Student: Which surface does this nanobody cover? Its target is a YkgJ family cysteine cluster protein from Desulfovibrionaceae.

Target: MTSSEERDATQAFLDSLPELESGESFRFSCHPGVRCFNACCSDLTMPLTPYDVLRLRRNLGMDSETFIAEHARVGQYPDTGFPLLHLRMSDHPLKLCPFVSDEGCTVYPDRSSACRTYPLGRATREDEDGNVVEQFFVVQEEHCRGFEETKAWTSATWLQDQGLEPYYRWNDAYMSLMARQRRTGTVLGPKHATMCLLAFYQLDRFADFVRGVHLFSRLDVDEARQERILADEEERLGFALEWAELVLFGDCATLRML

Starting nanobody: QVQLQESGGGLVQAGGSLRLSCAASGRTSLIDEMGWYRQAPGKERELVATIRFSGTKYYADSVRGRFTIARDNAKNTVYLQMNSLNPEDTAVYYCNAAFQFIGMWELLDYWGQGTQVTVSS

Here is the predicted structure of the unmutated complex.
């Protein structure tokens, strides 16, 4: 966790953000013709979710070990001990994002959920039935000129345009698992923290682990699904979340021990 | 901005009961989890109980069976019924309310000022 002062400053900033109601519009566009184009691609504190890393690794053609070594700072959420990865900025004096170029973001189709969501912020909760309820906020960075553009959006049309559905779906699943840990009032020990880093952020190595310890011999997973998990990192992420839930809490609604 | 107002603390004899309340005001529409933490002199702050908007509850082992948490979503208020109190329950009790954020922002939470609970032997 950041220092108490950093947390307080972040909280005050987030409290100041205007809420965006469902159906309410905002104006925004960011393209090479905007004066501040690329100006926000420096000195970022940008978290990377498991799905963010999956997409970036696919785009870059990188294994997880190389991606983490070159592009990530690895930490933990202080309240839970779950892995918290941030994008590593370059050594450039301006601390440029490693993916910025004169033509824009070099990984644009697979940029992180944080970059896709901007200029919106998103908060979630459960309703009384356990369904996800979300609230959007408008985040106007001081130097951003994208709000001077005329194209109008609602939260719904922005999410569709930015392809955010799969990012939010996977990110909500990850956050739900972490919330379950938070409710225990305990922080993951080193063994479980290492397991979560492997399972969520190192899906290539997780496949090797699954094979090496014959994990499927202990689990009620049919052969067709086993093949999909070993072949496809999105299927494997879904399994990783189920497996971690089973290991951490002793039960998972969708995955059982044999 | 969210503000939390605790009430209900005080002095009680061992074996007695107290009921704590915490009302949230301000930007409360997306508070997901509310709960109680406590800090005894010379100890770290520890979780006591939490409750989600859905009604899902958690209790620390040291209070399970003696304390009951409840939440009135319409009033944005959480309650802690504390029964069978013993001197080890003496602490400042803090209300907490939390959101979840995704992206560049950390989890946002708010704390009350705390209310003293003192259990005499």
């Amino acid at each position: 966790m950041t220092s108490s002062e950093e947390r307080d400053a972040t909280q005050a900033f987030l409290d100041s953000l205007p809420e965006l109601e469902s159906g309410e519009s905002f104006r925004f566009s960011c393209h090479p013709g905007v004066r501040c184009f690329n100006a926000c691609c420096s000195d970022l504190t940008m978290p990377l979710t498991p799905y963010d890393v999956l997409r970036l690794r696919r785009n870059l053609g990188m294994d997880s070990e190389t991606f983490i070594a070159e592009h990530a700072r690895v930490g933990q959420y202080p309240d839970t001990g779950f892995p918290l990865l941030h994008l590593r900025m370059s050594d450039h004096p301006l601390k440029l994002c490693p993916f910025v170029s004169d033509e824009g973001c070099t990984v644009y189709p697979d940029r992180s959920s944080a970059c896709r969501t901007y200029p919106l912020g998103r908060a979630t909760r459960e309703d009384e039935d356990g369904n996800v309820v979300e609230q959007f906020f408008v985040v106007q960075e001081e130097h951003c000129r994208g709000f001077e553009e005329t194209k109008a959006w609602t939260s719904a049309t922005w999410l569709q345009d930015q392809g955010l559905e799969p990012y939010y779906r996977w990110n909500d699943a990850y956050m739900s698992l972490m919330a379950r840990q938070r409710r225990t009032g305990t922080v993951l020990g080193p063994k479980h923290a290492t397991m979560c880093l492997l399972a969520f952020y190192q899906l290539d190595r997780f496949a090797d682990f699954v094979r090496g310890v014959h994990l499927f011999s202990r689990l009620d997973v049919d052969e067709a699904r086993q093949e999909r998990i070993l072949a496809d990192e999105e299927e494997r992420l879904g399994f990783a979340l189920e497996w971690a839930e089973l290991v951490l809490f002793g039960d998972c609604a969708t995955l059982r021990m044999l | 901005q969210v503000q939390l107002q605790e009430s209900g603390g005080g002095l009680v004899q061992a074996g007695g009961s107290l009921r704590l309340s915490c009302a949230a005001s301000g930007r409360t529409s997306l508070i997901d989890e509310m709960g109680w933490y406590r800090q005894a002199p010379g100890k770290e702050r520890e979780l006591v109980a939490t409750i989600r908007f859905s009604g899902t509850k958690y209790y620390a082992d040291s209070v399970r069976g003696r304390f009951t948490i409840a939440r009135d979503n319409a009033k944005n208020t959480v309650y802690l019924q504390m029964n069978s109190l013993n001197p080890e329950d003496t602490a400042v009790y803090y209300c907490n309310a939390a959101f979840q954020f995704i992206g560049m922002w950390e989890l946002l939470d708010y704390w009350g000022q705390g209310t003293q609970v003192t259990v005499s032997s």

Tutor: The site spans target strands and neighbouring helices and loops, though the starting nanobody has no reliable placement. All structures and binding changes here are predictions, not measurements. Numbering is sequential along each chain, not by antibody convention.

Student: Should I worry about A98S wrecking binding?

Tutor: No, predicted binding hardly moves. This CDR3 substitution adds a hydroxyl, but neither version docks convincingly. The start remains our reference, the best design so far, on which each mutant is built.

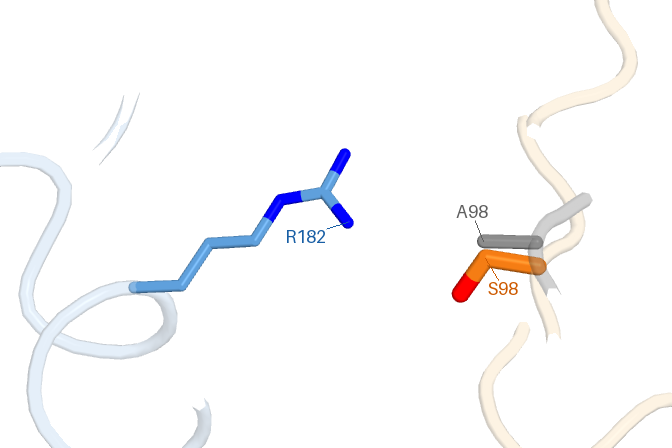
A98S near target R182, with the old side chain gray, the new orange and target residues blue. Here and below, any dashes link polar atoms that lie close in one sampled model; the text follows the consensus of the predictions, so the two can differ.

Student: What's the verdict on S29A with F99Y?

Tutor: Neutral, by prediction. CDR1 loses a hydroxyl and CDR3 gains one, still without a dependable pose. Neither is kept.

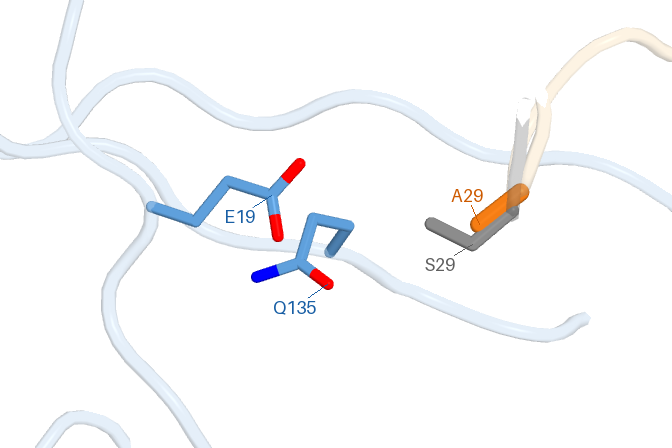
S29A near target E19 and Q135.

Student: Is binding better after I102Q and G103T, or not?

Tutor: Better, as modelled, and a credible pose appears. In CDR3, Q102 pairs backbones with target R122, hydrogen-bonds to R122, T124 and D172, and touches M175. Binder T103 meets target G121 and bonds to R122's backbone. Polar groups plausibly suit this strand edge, though neither substitution earns separate credit. This becomes the reference.

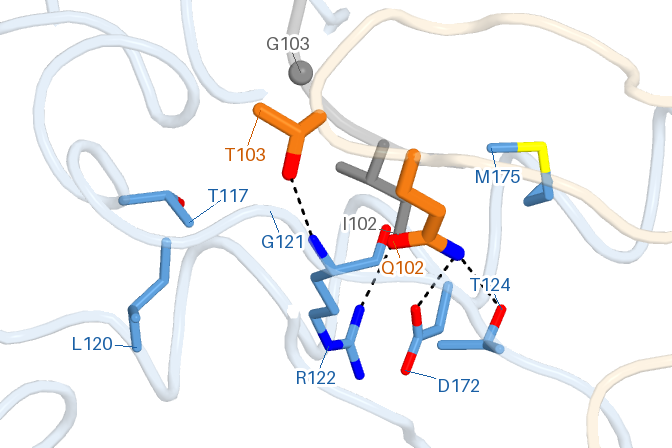
I102Q and G103T with target G121, R122, T124, D172 and M175.

Student: Is binding lower or higher after L30I and L108F?

Tutor: Neither; the prediction is essentially the same. CDR1 residue 30 still rests against target A123, Q135 and F137, while CDR3 residue 108 keeps target L14 and adds T10. Both spots seem to tolerate these hydrophobic swaps. The reference stays.

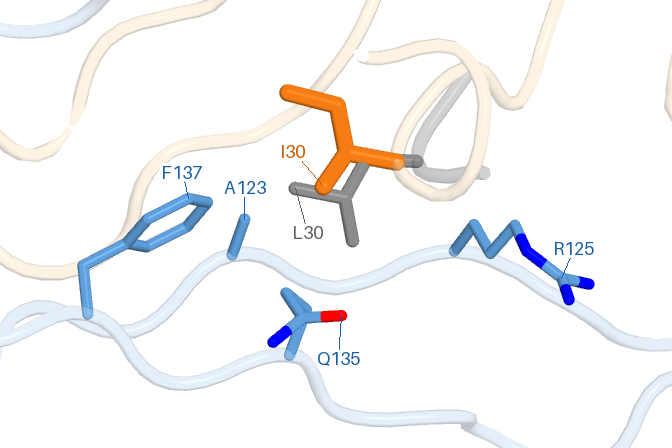
L30I with target A123, Q135 and F137.

Student: Is the L30D, E33W mutant a stronger binder?

Tutor: No, it's predicted to be weaker, with uncertain placement, and is dropped. In CDR1, aspartate brings charge to leucine's largely nonpolar patch, while tryptophan adds bulk where E33 meets target R183. Either could be responsible.

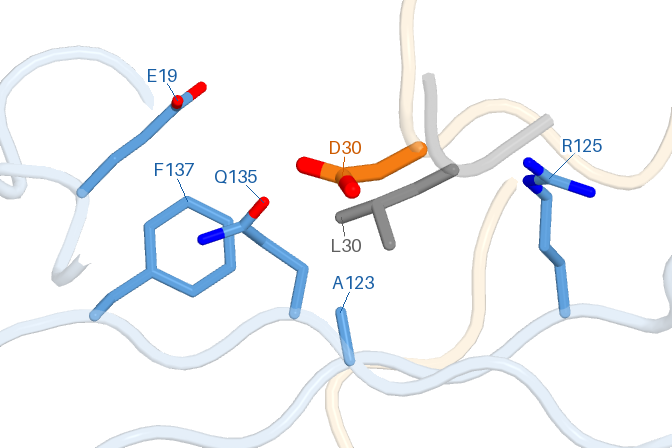
L30D with target A123, Q135 and F137.

Student: I'm worried I31V with Y110L might hurt. Should I be?

Tutor: No, computed binding holds level. CDR1 residue 31 only grazes target R125 either way. In CDR3, leucine gives up tyrosine's hydrogen bond to target D15 but keeps Q11 and adds R7 and T10, perhaps compensating. Neither carries forward.

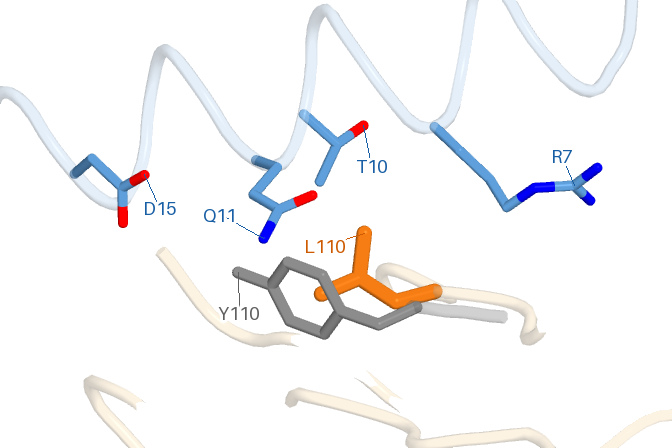
Y110L with target R7, T10, Q11 and D15.

Student: What's the verdict on L108I with Y110S?

Tutor: Unfavourable, with weaker predicted binding. Binder I108 still touches target L14, but S110 loses target D15 and scarcely reaches Q11. Since leucine is tolerated at 110, lost bulk is a reasonable suspect, though isoleucine may contribute. The reference stands.

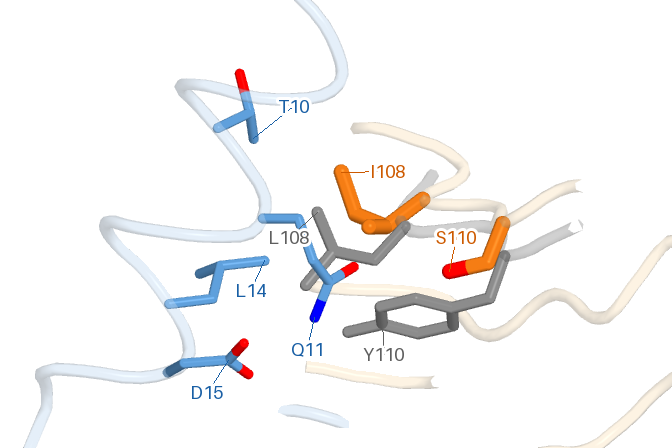
L108I and Y110S with target Q11, L14 and D15.

Student: Does binding improve after R27E and D109P, or not?

Tutor: Not. It's predicted to be far worse, without a trustworthy pose. CDR1's R27 forms a salt bridge with target E19, bonds to the D15 and L17 backbones and touches F137. CDR3's D109 pairs with target R7, and its backbone bonds to Q11. Charge reversal and proline could each disrupt these, and both are discarded.

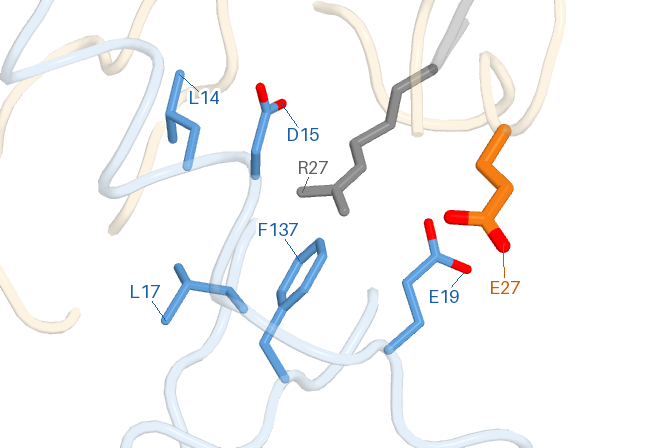
R27E with target D15, L17, E19 and F137.

Student: Is binding lower or higher after T103H?

Tutor: Neither, as computed. Histidine trades threonine's contacts with target G121 and R122 for packing against F13, apparently an even exchange. Threonine stays.

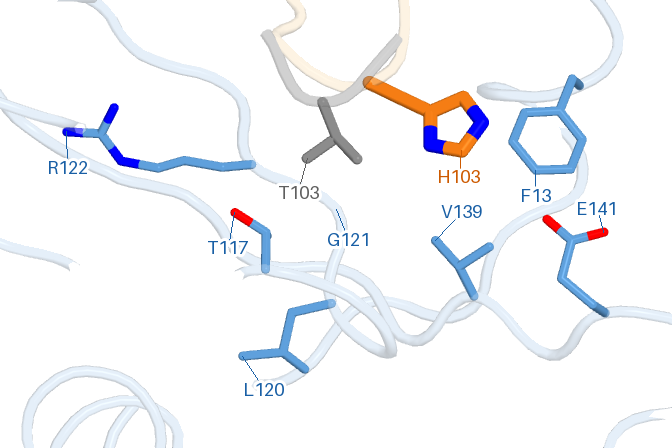
T103H with target F13, G121 and R122.

Student: Is the R27M mutant a stronger binder?

Tutor: No, weaker by prediction, and its pose is unreliable. Methionine is long but cannot donate hydrogen bonds to the target backbone at D15 and L17, suggesting that polarity matters here. Arginine remains.

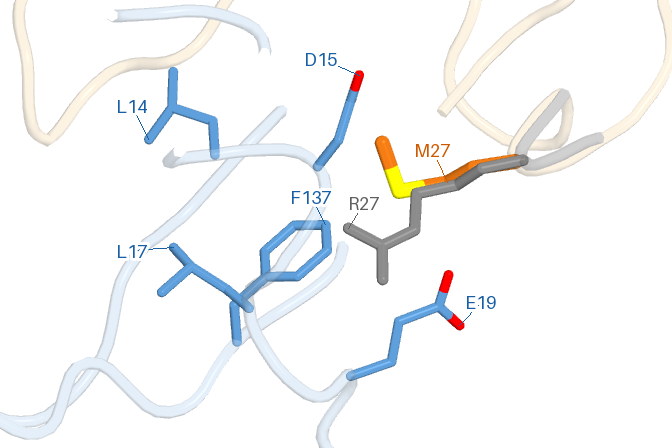
R27M with target D15, L17, E19 and F137.

Student: Should I worry about L107R with L108G?

Tutor: Yes, binding is predicted to worsen sharply, with no convincing placement. These CDR3 leucines lie against target R182 and L14 respectively. Arginine may repel the former, while glycine has no side chain to cover the latter. Neither is kept.

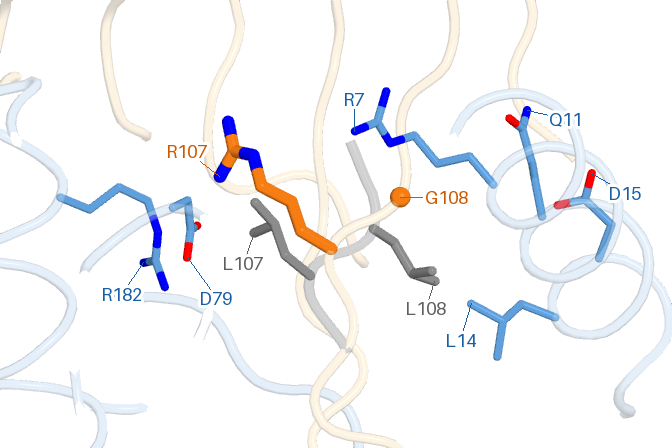
L107R and L108G with target L14 and R182.

Student: What's the verdict on W105N?

Tutor: Favourable: modelled binding improves. This CDR3 tryptophan touches target P47, T49, Y77 and the helix from N171 to M178. Asparagine keeps P47 and gains a backbone hydrogen bond with Y77, while CDR2's F53 and S54 pick up target E126. Perhaps the smaller residue lets the loops settle better despite lost packing. This is the new reference.

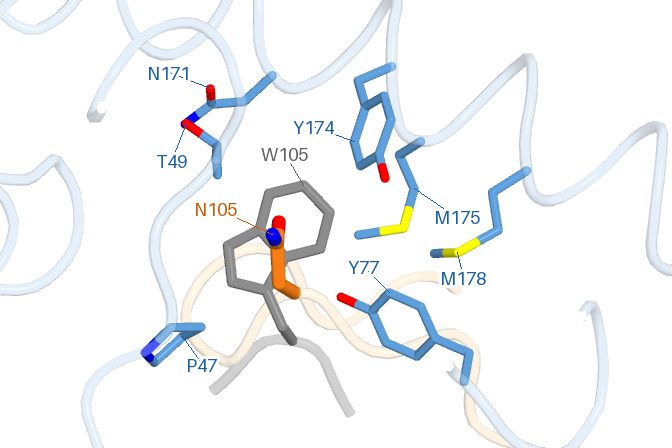
W105N with target P47, T49, Y77, Y174 and M178.

Student: Is binding better after Q100R and L107F, or not?

Tutor: Far better, by prediction. In CDR3, R100 retains glutamine's backbone pairing with target T124 and contact with M175, adding a salt bridge to E126 and a hydrogen bond to S176, despite nearby R183. Binder F107 covers target M175, M178, A179 and R182 as leucine does, possibly more snugly. Their contributions can't be separated, and both join the reference.

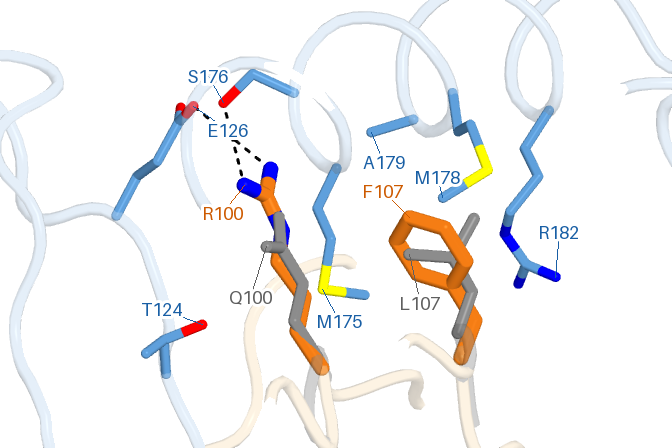
Q100R and L107F with target E126, M175, S176, M178 and R182.

Student: Is binding lower or higher after F107Y?

Tutor: Much lower, as computed. Tyrosine gains a backbone hydrogen bond with target R7 but loses M178, and binder R100 loses its bond to target S176. The hydroxyl probably fits poorly against this largely nonpolar helix face. Phenylalanine stays.

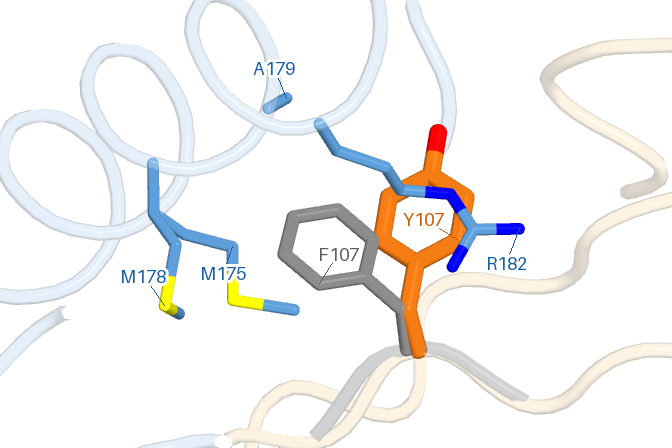
F107Y with target M175, M178, A179 and R182.

Student: Is the E33D mutant a stronger binder?

Tutor: Yes, it's expected to be stronger. The shorter acid keeps the salt bridge to target R183 without packing against it, and binder F53 regains contact with target E126. These small differences don't clearly explain the gain. D33 enters the reference.

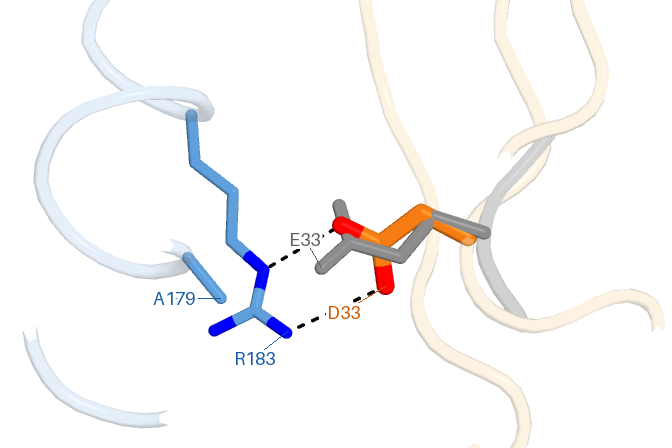
E33D with target A179 and R183.

Student: Might R27Q with S54A wreck binding?

Tutor: No, the pair seems to leave predicted binding alone. Glutamine loses arginine's bonds and only brushes target D15 and E19, while CDR2 residue 54 still touches target E128. So that salt bridge appears dispensable in this reference, although the contacts don't show why. Neither carries forward.

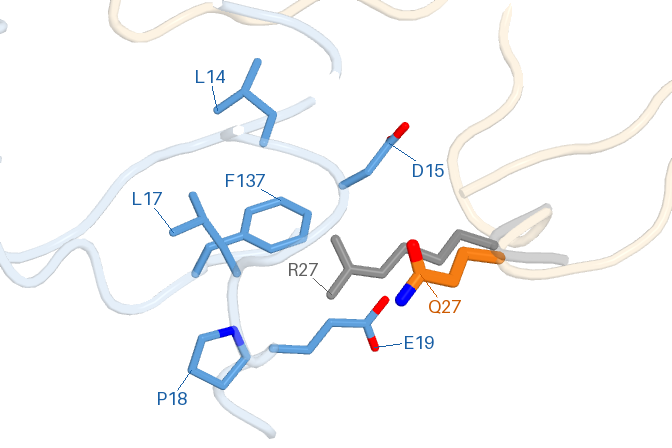
R27Q with target D15, L17 and E19.

Student: What's the verdict on D33Y with L108E?

Tutor: Unfavourable, with weaker modelled binding. Tyrosine replaces the salt bridge to target R183 with packing and a hydrogen bond to R182. Glutamate loses target L14 and hardly reaches T10. Either loss could matter, and the reference stays.

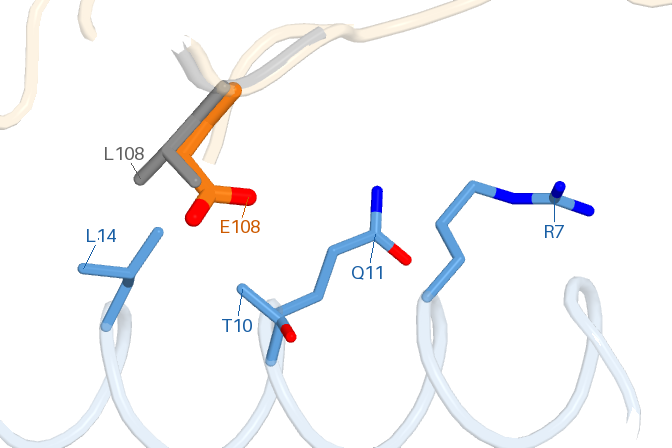
L108E with target T10 and L14.

Student: Which design comes out best overall?

Tutor: The one carrying E33D, Q100R, I102Q, G103T, W105N and L107F. It has a confidently modelled interface and is predicted to bind far better than the start.

Its sequence: QVQLQESGGGLVQAGGSLRLSCAASGRTSLIDDMGWYRQAPGKERELVATIRFSGTKYYADSVRGRFTIARDNAKNTVYLQMNSLNPEDTAVYYCNAAFRFQTMNEFLDYWGQGTQVTVSS

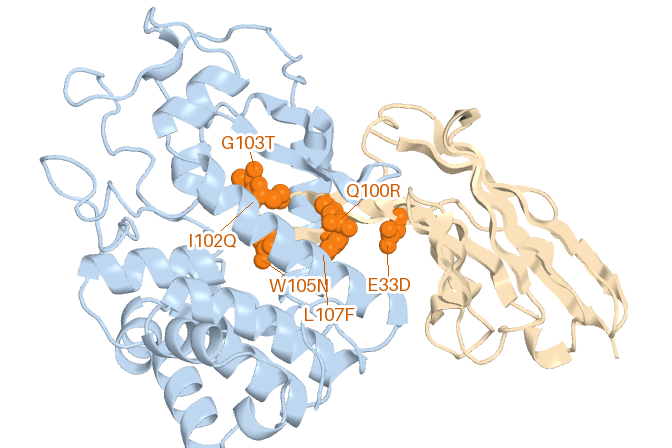
The final complex, target pale blue and binder pale orange, with substituted side chains as orange spheres.

Student: So what does this target want from a binder?

Tutor: The predictions favour a CDR3 that pairs backbones with the target strand at R122 and T124. That loop does best with arginine at 100 reaching target E126, glutamine at 102, threonine or histidine at 103, and asparagine over tryptophan at 105.

They also favour nonpolar cover: phenylalanine at 107 against the target helix around M178, leucine or phenylalanine at 108 over target L14, leucine or isoleucine at 30, and tyrosine or leucine at 110. In CDR1, aspartate at 33 suits target R183 and arginine at 27 suits target E19, though glutamine can be tolerated there.

They argue directly against tyrosine at 107 and methionine at 27. Less certainly, because the evidence comes from paired substitutions, they discourage acids at 27, 30 or 108, aromatics at 33, arginine at 107, glycine at 108, proline at 109 and serine at 110.